# Editing a nanobody against a DUF3977 protein

The target was a DUF3977 domain-containing protein from Bacillales, possibly just one domain of it: MKKYVEIGIGNTWMIRTEIEHEDGTETEMKGIVRPFRLRSVYLRLWIRRTVLILDLKEGFKIQTKSRKKFKIILGFYGV

The starting binder was a 125-residue nanobody: QVQLQESGGGLVQAGGSLRLSCTTSGFTSDFYANSWFRQAPGEEREFVGEIKRSSGRTRYADSVKGRFTISRDNAKNTFYLQMNSLKTEDTAVYYCARTPVFLSGDRDDDDADPWGQGTQVTVSS

A model of the two together, with the target as the first chain:
Amino acid sequence: MKKYVEIGIGNTWMIRTEIEHEDGTETEMKGIVRPFRLRSVYLRLWIRRTVLILDLKEGFKIQTKSRKKFKIILGFYGV
Amino acid sequence: QVQLQESGGGLVQAGGSLRLSCTTSGFTSDFYANSWFRQAPGEEREFVGEIKRSSGRTRYADSVKGRFTISRDNAKNTFYLQMNSLKTEDTAVYYCARTPVFLSGDRDDDDADPWGQGTQVTVSS
Repeated sequence: MKKYVEIGIGNTWMIRTEIEHEDGTETEMKGIVRPFRLRSVYLRLWIRRTVLILDLKEGFKIQTKSRKKFKIILGFYGV
Repeated sequence: QVQLQESGGGLVQAGGSLRLSCTTSGFTSDFYANSWFRQAPGEEREFVGEIKRSSGRTRYADSVKGRFTISRDNAKNTFYLQMNSLKTEDTAVYYCARTPVFLSGDRDDDDADPWGQGTQVTVSS
């Protein structure tokens, strides 16, 4: 069972957990779901035309995009 | 250093079918899905659909739901867009890309990185 906990500003929700079941189906739940054993962390930050990305496994990246936006997503992958 | 390359575009009659391929290379973390976008002349890129790398679950834009199917072949590092019941309004350059798994609703072009170079699909009446 894999879990993705997302905390966001400027998205359609602020805190949710997406659970991937062994059969490939997914369940979306409000808030943080226990137990949770952290494996990786992700940050994506949109500021104007700049996107800052930190992925624990892929490293840090800065990108320029066409639209002005403000959004923050902090994500946690675990089991 | 993720790289993506599309293939399989071409000219097809309305009502027909076409399959696009996207070959991927390089490491991708668990926070991404593989995705398809398209851009018609004079329009912005629009999301078509995605397949999550971890689960294989697919998700589609409403405009293509029921007509388009995304699948994958992990042994070949390739994912596909099967397009059926094509309409003239499906004429566009189709791009493969990757998008974060965290987003809800339709993706836009600011959500994707990196991009493939695109492949033209033309649907004639």

The site spanned the target's strands and nearby loops. It offered an aromatic patch (Tyr4, Tyr42, Tyr77), an acidic cluster (Glu18, Glu20, Glu26) and a basic loop (Lys65, Arg67, Lys69). All three of the nanobody's binding loops, CDR1, CDR2 and CDR3, reached it. Residues are numbered sequentially along each chain, not by an antibody scheme.

Every structure and every effect on binding here was computed, not measured. A script made each variant from the best design so far, called the template.

1. Introduced into this binder, S29N was a predicted setback. Ser29 in CDR1 had hydrogen-bonded to the target's Asp55 and made a backbone hydrogen bond with Glu58. The larger asparagine lost both and rested against the target's Lys57, while the binder's Phe27 lost its packing. New contacts elsewhere apparently did not compensate.

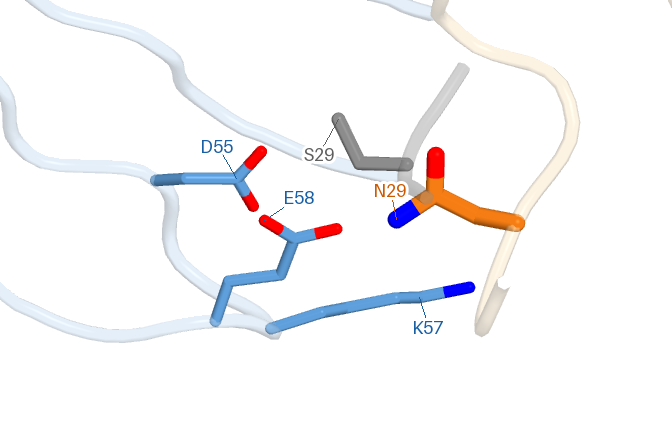
S29N, with the old side chain in gray, the new one in orange and the target's Asp55, Lys57 and Glu58 in blue. Throughout, dashed lines are the polar contacts of just the one model drawn; some don't hold up in repeat predictions, and the text doesn't count them.

2. The takeaway for R98H was that predicted binding deteriorated sharply. Arg98 in CDR3 had formed a salt bridge with the target's Glu58, despite lying near the like-charged Lys61. Histidine, shorter and mostly uncharged, probably could not keep that bridge, though the variant had no reliable pose to inspect.

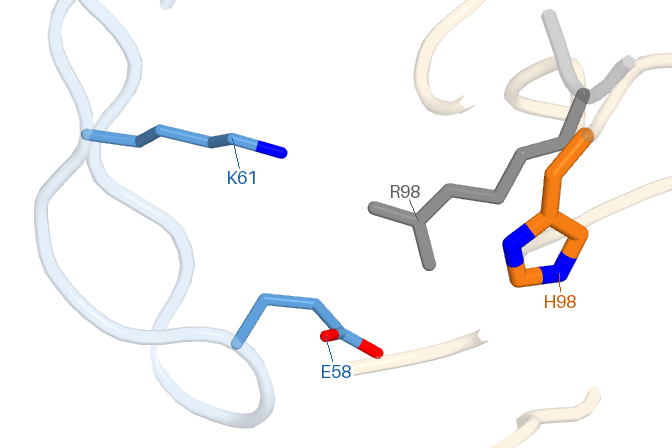
R98H beside the target's Glu58 and Lys61.

3. The D113Q edit seemed to hurt modelled binding badly. Asp113 in CDR3 had paired with the target's Arg44 and hydrogen-bonded to Gln63. Glutamine can make hydrogen bonds but has no charge to offer an arginine, which may be why the binder could no longer be placed with confidence.

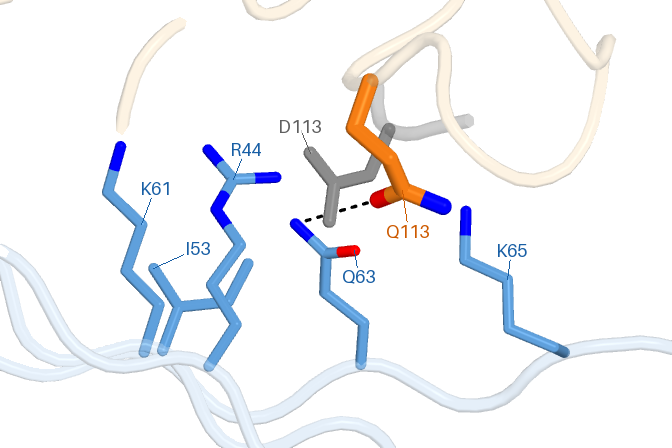
D113Q with the target's Arg44, Lys61 and Gln63.

4. In this binder, F27R was a large setback for predicted binding. Phe27 in CDR1 had lain against the target's Lys57 and Glu58. No dependable complex emerged with arginine, whose positive charge may have been unwelcome beside that lysine.

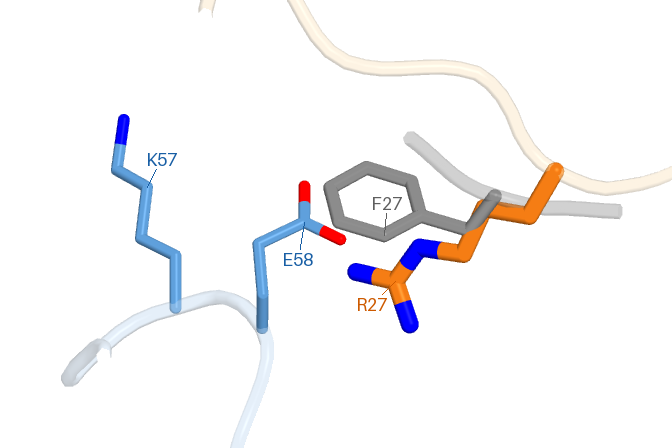
F27R next to the target's Lys57 and Glu58.

5. For P100Q, the upshot was a steep fall in computed binding. Pro100 in CDR3 had rested on the target's Arg44, and the variant's placement was uncertain. Proline restricts the backbone, so a flexible glutamine may have cost the loop its shape as well as that contact.

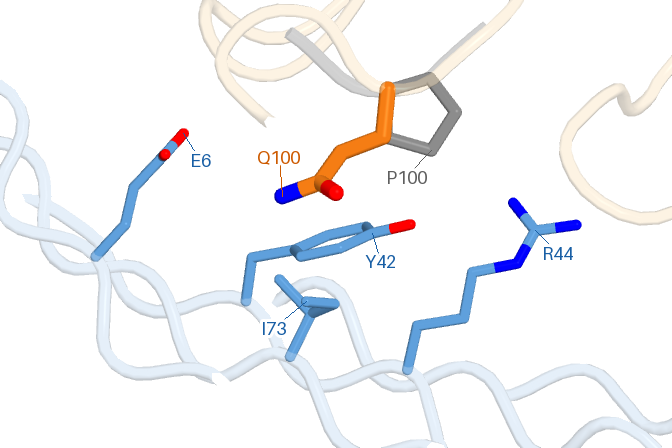
P100Q among the target's Glu6, Tyr42, Arg44 and Ile73.

6. The D110F edit appeared to do serious harm to predicted binding. Asp110 in CDR3 had nestled among the target's Lys65, Arg67 and Lys69 and hydrogen-bonded to the backbone of Ser66. The variant found no convincing pose, plausibly because a bulky, nonpolar ring suited this charged loop poorly.

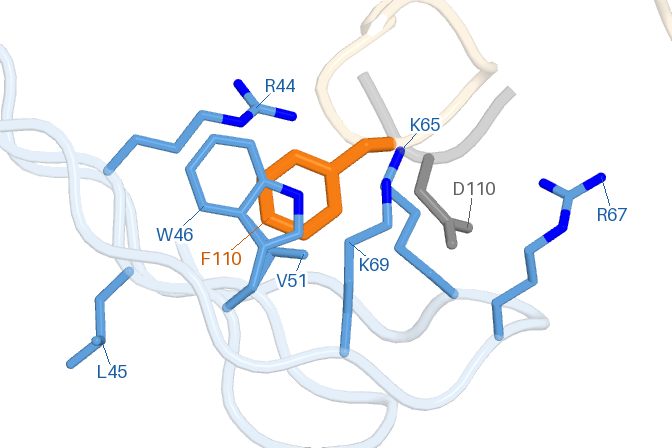
D110F laid onto the template's pose, near the target's Arg44, Lys65, Arg67 and Lys69.

7. Placed in the template, K52H was a major predicted setback. Lys52 in CDR2 had made salt bridges with the target's Glu18, Glu20 and Glu26. Histidine left the binding arrangement unresolved, probably because it lacked the reach and steady positive charge to serve this acidic cluster.

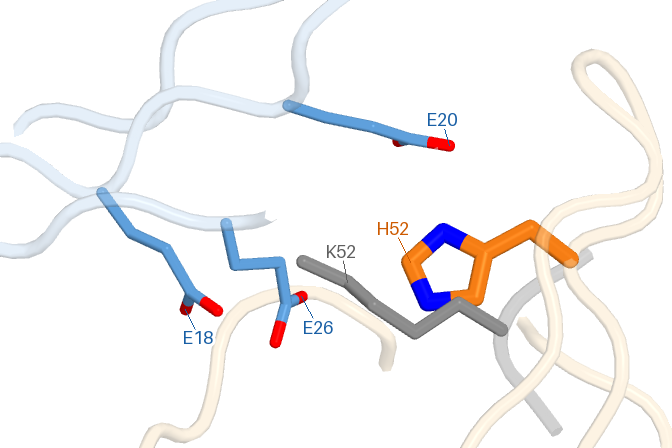
K52H facing the target's Glu18, Glu20 and Glu26.

8. The verdict on D110Y was that modelled binding deteriorated greatly. As with phenylalanine, no trustworthy pose replaced the fit of the binder's Asp110 against the target's basic loop. Adding a hydroxyl to the ring brought no rescue, suggesting that the trouble was bulk, lost charge or both.

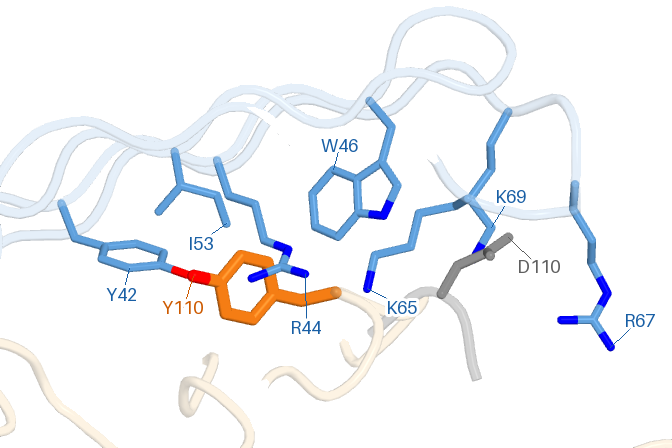
D110Y overlaid on the template's pose, with the target's Arg44, Trp46, Lys65, Arg67 and Lys69.

9. The Y32V edit looked very damaging to predicted binding. Tyr32 in CDR1 had both leaned on and hydrogen-bonded to the target's Tyr42. Valine has neither a ring nor a hydroxyl and may simply have been too short, but the modelled complex was too uncertain to tell.

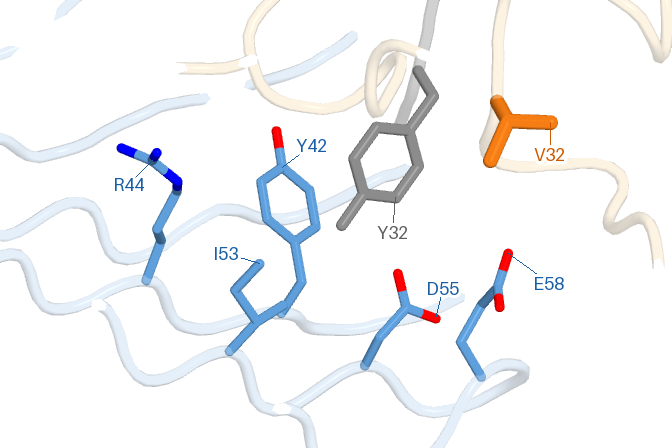
Y32V near the target's Tyr42, Asp55 and Glu58.

10. Introduced into the binder, F27V was a predicted improvement. Val27 kept contact with the target's Lys57 but not Glu58. Elsewhere, the binder's Asp30 gained a salt bridge to the target's Lys2, Ser54 a hydrogen bond to Tyr77, and Ser104 a backbone hydrogen bond with Glu6, while Pro100 left Arg44. Unlike arginine, a small neutral side chain may have let the loops settle more favorably. This variant became the template.

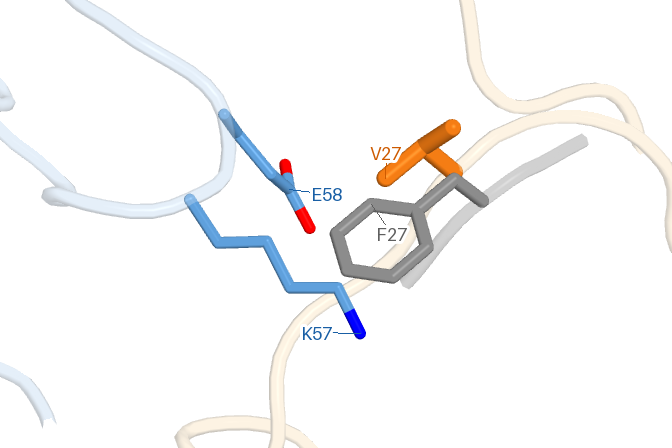
F27V beside the target's Lys57 and Glu58.

11. The takeaway for Y32S was a severe drop in expected binding. Serine offered a hydroxyl in place of the binder's Tyr32, but presumably could not reach the target's Tyr42, and no reliable pose formed. Small polar and small nonpolar replacements had now both fared badly, pointing to a need for the ring.

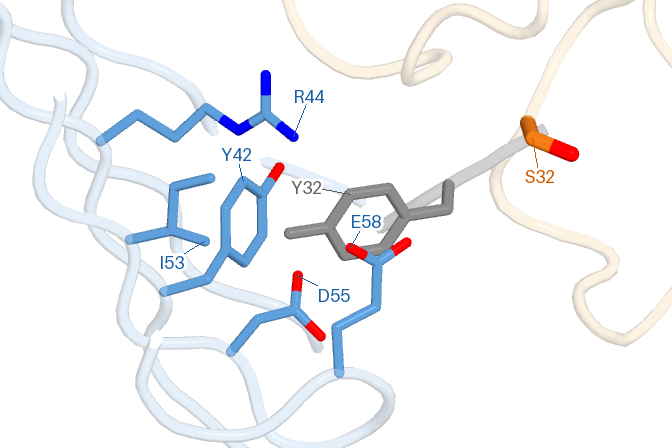
Y32S with the target's Tyr42, Asp55 and Glu58.

12. The A112Q edit seemed to hurt computed binding greatly. Ala112 in CDR3 had made a backbone hydrogen bond with the target's Lys65, which glutamine only grazed. Distant contacts changed too, including the loss of the bridge from the binder's Lys52 to the target's Glu20. The longer side chain may have shifted how the whole nanobody sat.

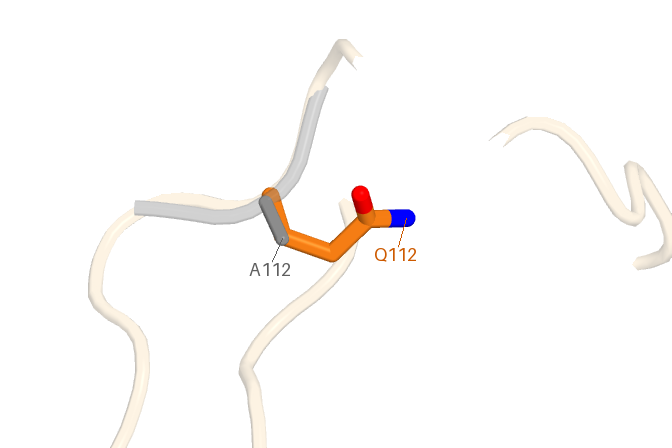
A112Q, with no target residue close enough to be drawn.

13. In this template, D110E was about neutral for predicted binding. Like aspartate, Glu110 lay along the target's Lys65, Ser66 and Arg67, and it kept most of the local hydrogen bonds. Some contacts elsewhere disappeared, but the contrast with the aromatic replacements suggested that an acidic side chain suited this spot. The template kept Asp110.

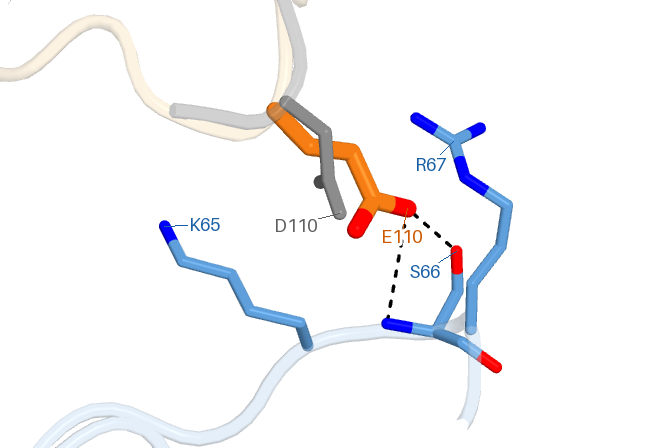
D110E against the target's Lys65, Ser66 and Arg67.

14. For D30L, the upshot was that modelled binding held steady. Asp30 in CDR1 had bridged to the target's Lys2 and touched Tyr77, and leucine kept only the latter contact. Either the bridge was worth little or nonpolar packing made up for it. The edit was not carried forward.

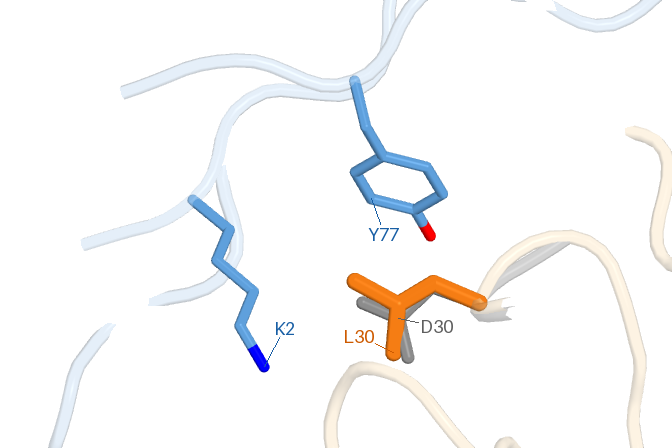
D30L near the target's Lys2 and Tyr77.

15. The S104W edit seemed to help predicted binding. Ser104 in CDR3 had held the target's Glu6 through side-chain and backbone hydrogen bonds. Tryptophan kept the backbone bond and spread across the target's Gly8, Ile9, Gly10, Thr12 and Met14. Glycines leave room for a broad ring to lie close, and that packing probably outweighed the losses, which included the hydrogen bond from the binder's Tyr32 to the target's Tyr42. The template now carried F27V/S104W.

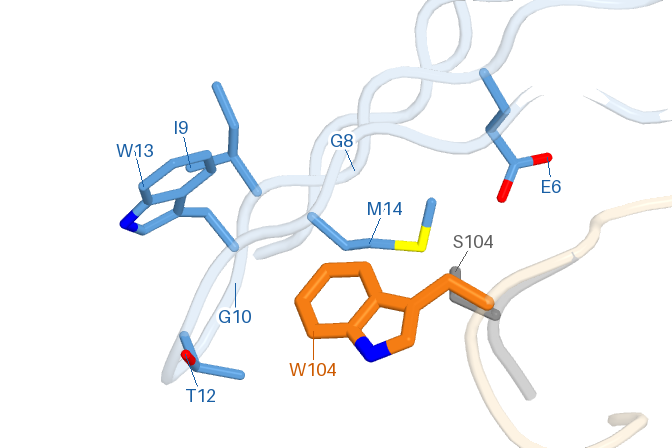
S104W with the target's Glu6, Gly8, Ile9, Gly10, Thr12 and Met14.

16. Added to the new template, D111I was a large predicted setback. Asp111 in CDR3 had formed a salt bridge with the target's Arg44 and a hydrogen bond with Trp46. Isoleucine's side chain can do neither, a likely reason the variant lacked a credible pose.

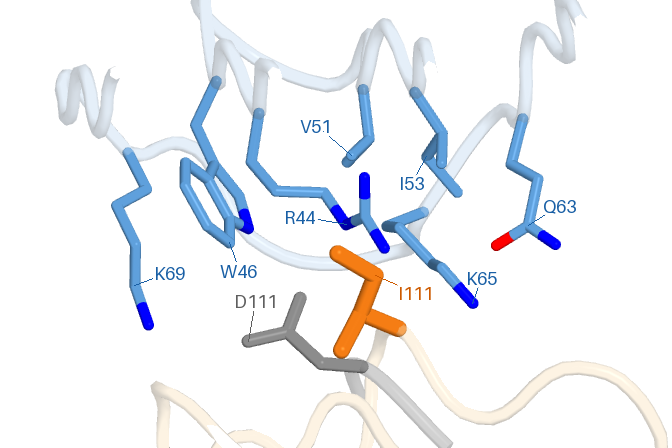
D111I among the target's Arg44, Trp46, Lys65 and Lys69.

17. The verdict on D109E was that computed binding deteriorated. Asp109 in CDR3 had paired with the target's Arg67, whereas glutamate merely brushed Ser66 and Arg67. The binder's framework residue Glu44 picked up a bridge to that arginine, but CDR2 contacts were also reshuffled. With the charge unchanged, the extra length was the likely problem.

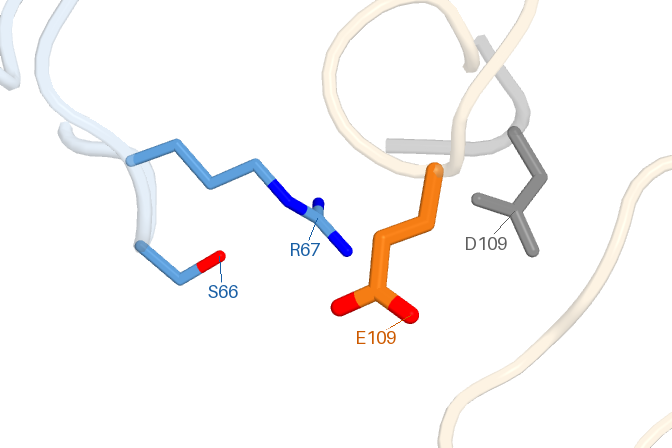
D109E beside the target's Ser66 and Arg67.

18. The R98K edit appeared to hurt predicted binding severely. Lysine retained the positive charge that the binder's Arg98 had presented to the target's Glu58, yet no secure placement emerged. Together with the histidine result, this suggested that arginine's reach or its broad hydrogen-bonding tip mattered beyond charge alone.

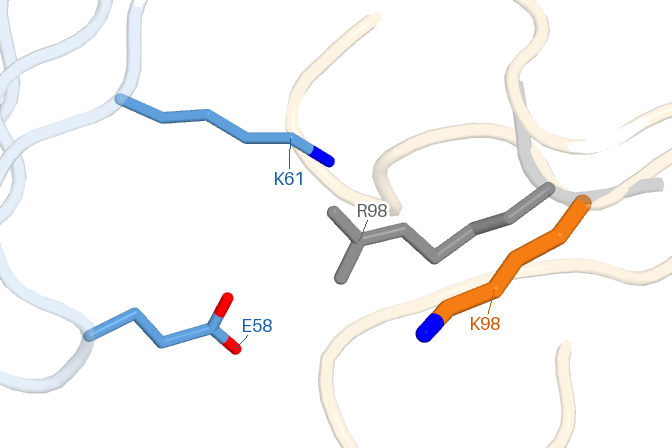
R98K near the target's Glu58 and Lys61.

19. Introduced into the template, F102L was a major setback for modelled binding. Phe102 in CDR3 had sat against the target's Tyr42, Arg44, Trp46 and Ile73, while leucine instead met Tyr4, Glu6 and Gly75. Although still hydrophobic, it apparently could not hold the loop where the flat ring had.

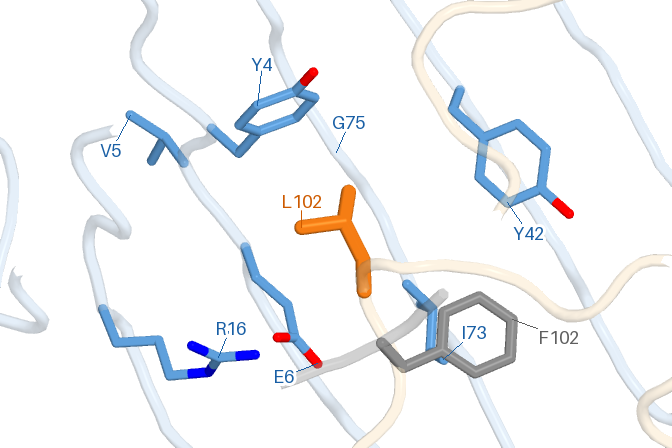
F102L with the target's Tyr4, Glu6, Tyr42, Ile73 and Gly75.

The best design overall was F27V/S104W, with a confidently modelled interface and far better predicted binding than the start: QVQLQESGGGLVQAGGSLRLSCTTSGVTSDFYANSWFRQAPGEEREFVGEIKRSSGRTRYADSVKGRFTISRDNAKNTFYLQMNSLKTEDTAVYYCARTPVFLWGDRDDDDADPWGQGTQVTVSS

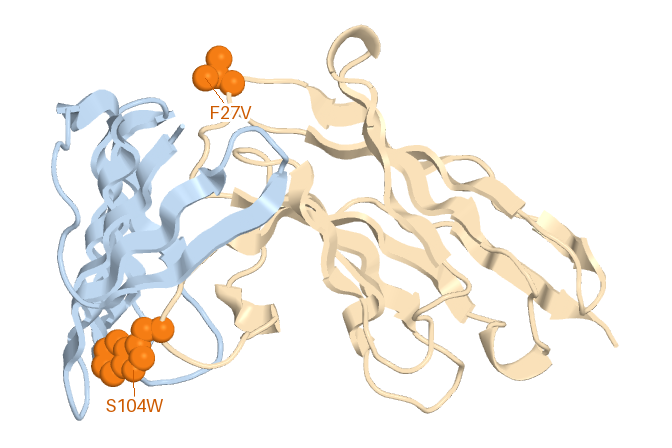
The final complex, with the target in pale blue, the binder in pale orange and the Val27 and Trp104 side chains as orange spheres.

So what did this target want from a binder? The predictions favored charges matched to each part of the site: the binder's Lys52 at the acidic cluster, Arg98 at the target's Glu58, and an acidic stretch of CDR3 along the basic loop and neighboring strands. Aspartate was preferred to the replacements tried at binder positions 109, 111 and 113, while position 110 accepted either acid.

They also favored aromatic packing, with the binder's Tyr32 and Phe102 around the target's Tyr42, and Trp104 over the glycine-rich stretch. The binder's Phe31 covered much of the aromatic patch, though no edit tested it. A compact nonpolar residue suited binder position 27, and position 30 tolerated leucine.

The binder edits to avoid, by these predictions, were removing the key charges or rings, putting arginine at position 27, and swapping Ser29, Pro100 or Ala112 for larger amides. Even conservative edits such as R98K, D109E and F102L lowered predicted binding, so side-chain length and shape appeared to matter alongside chemical class.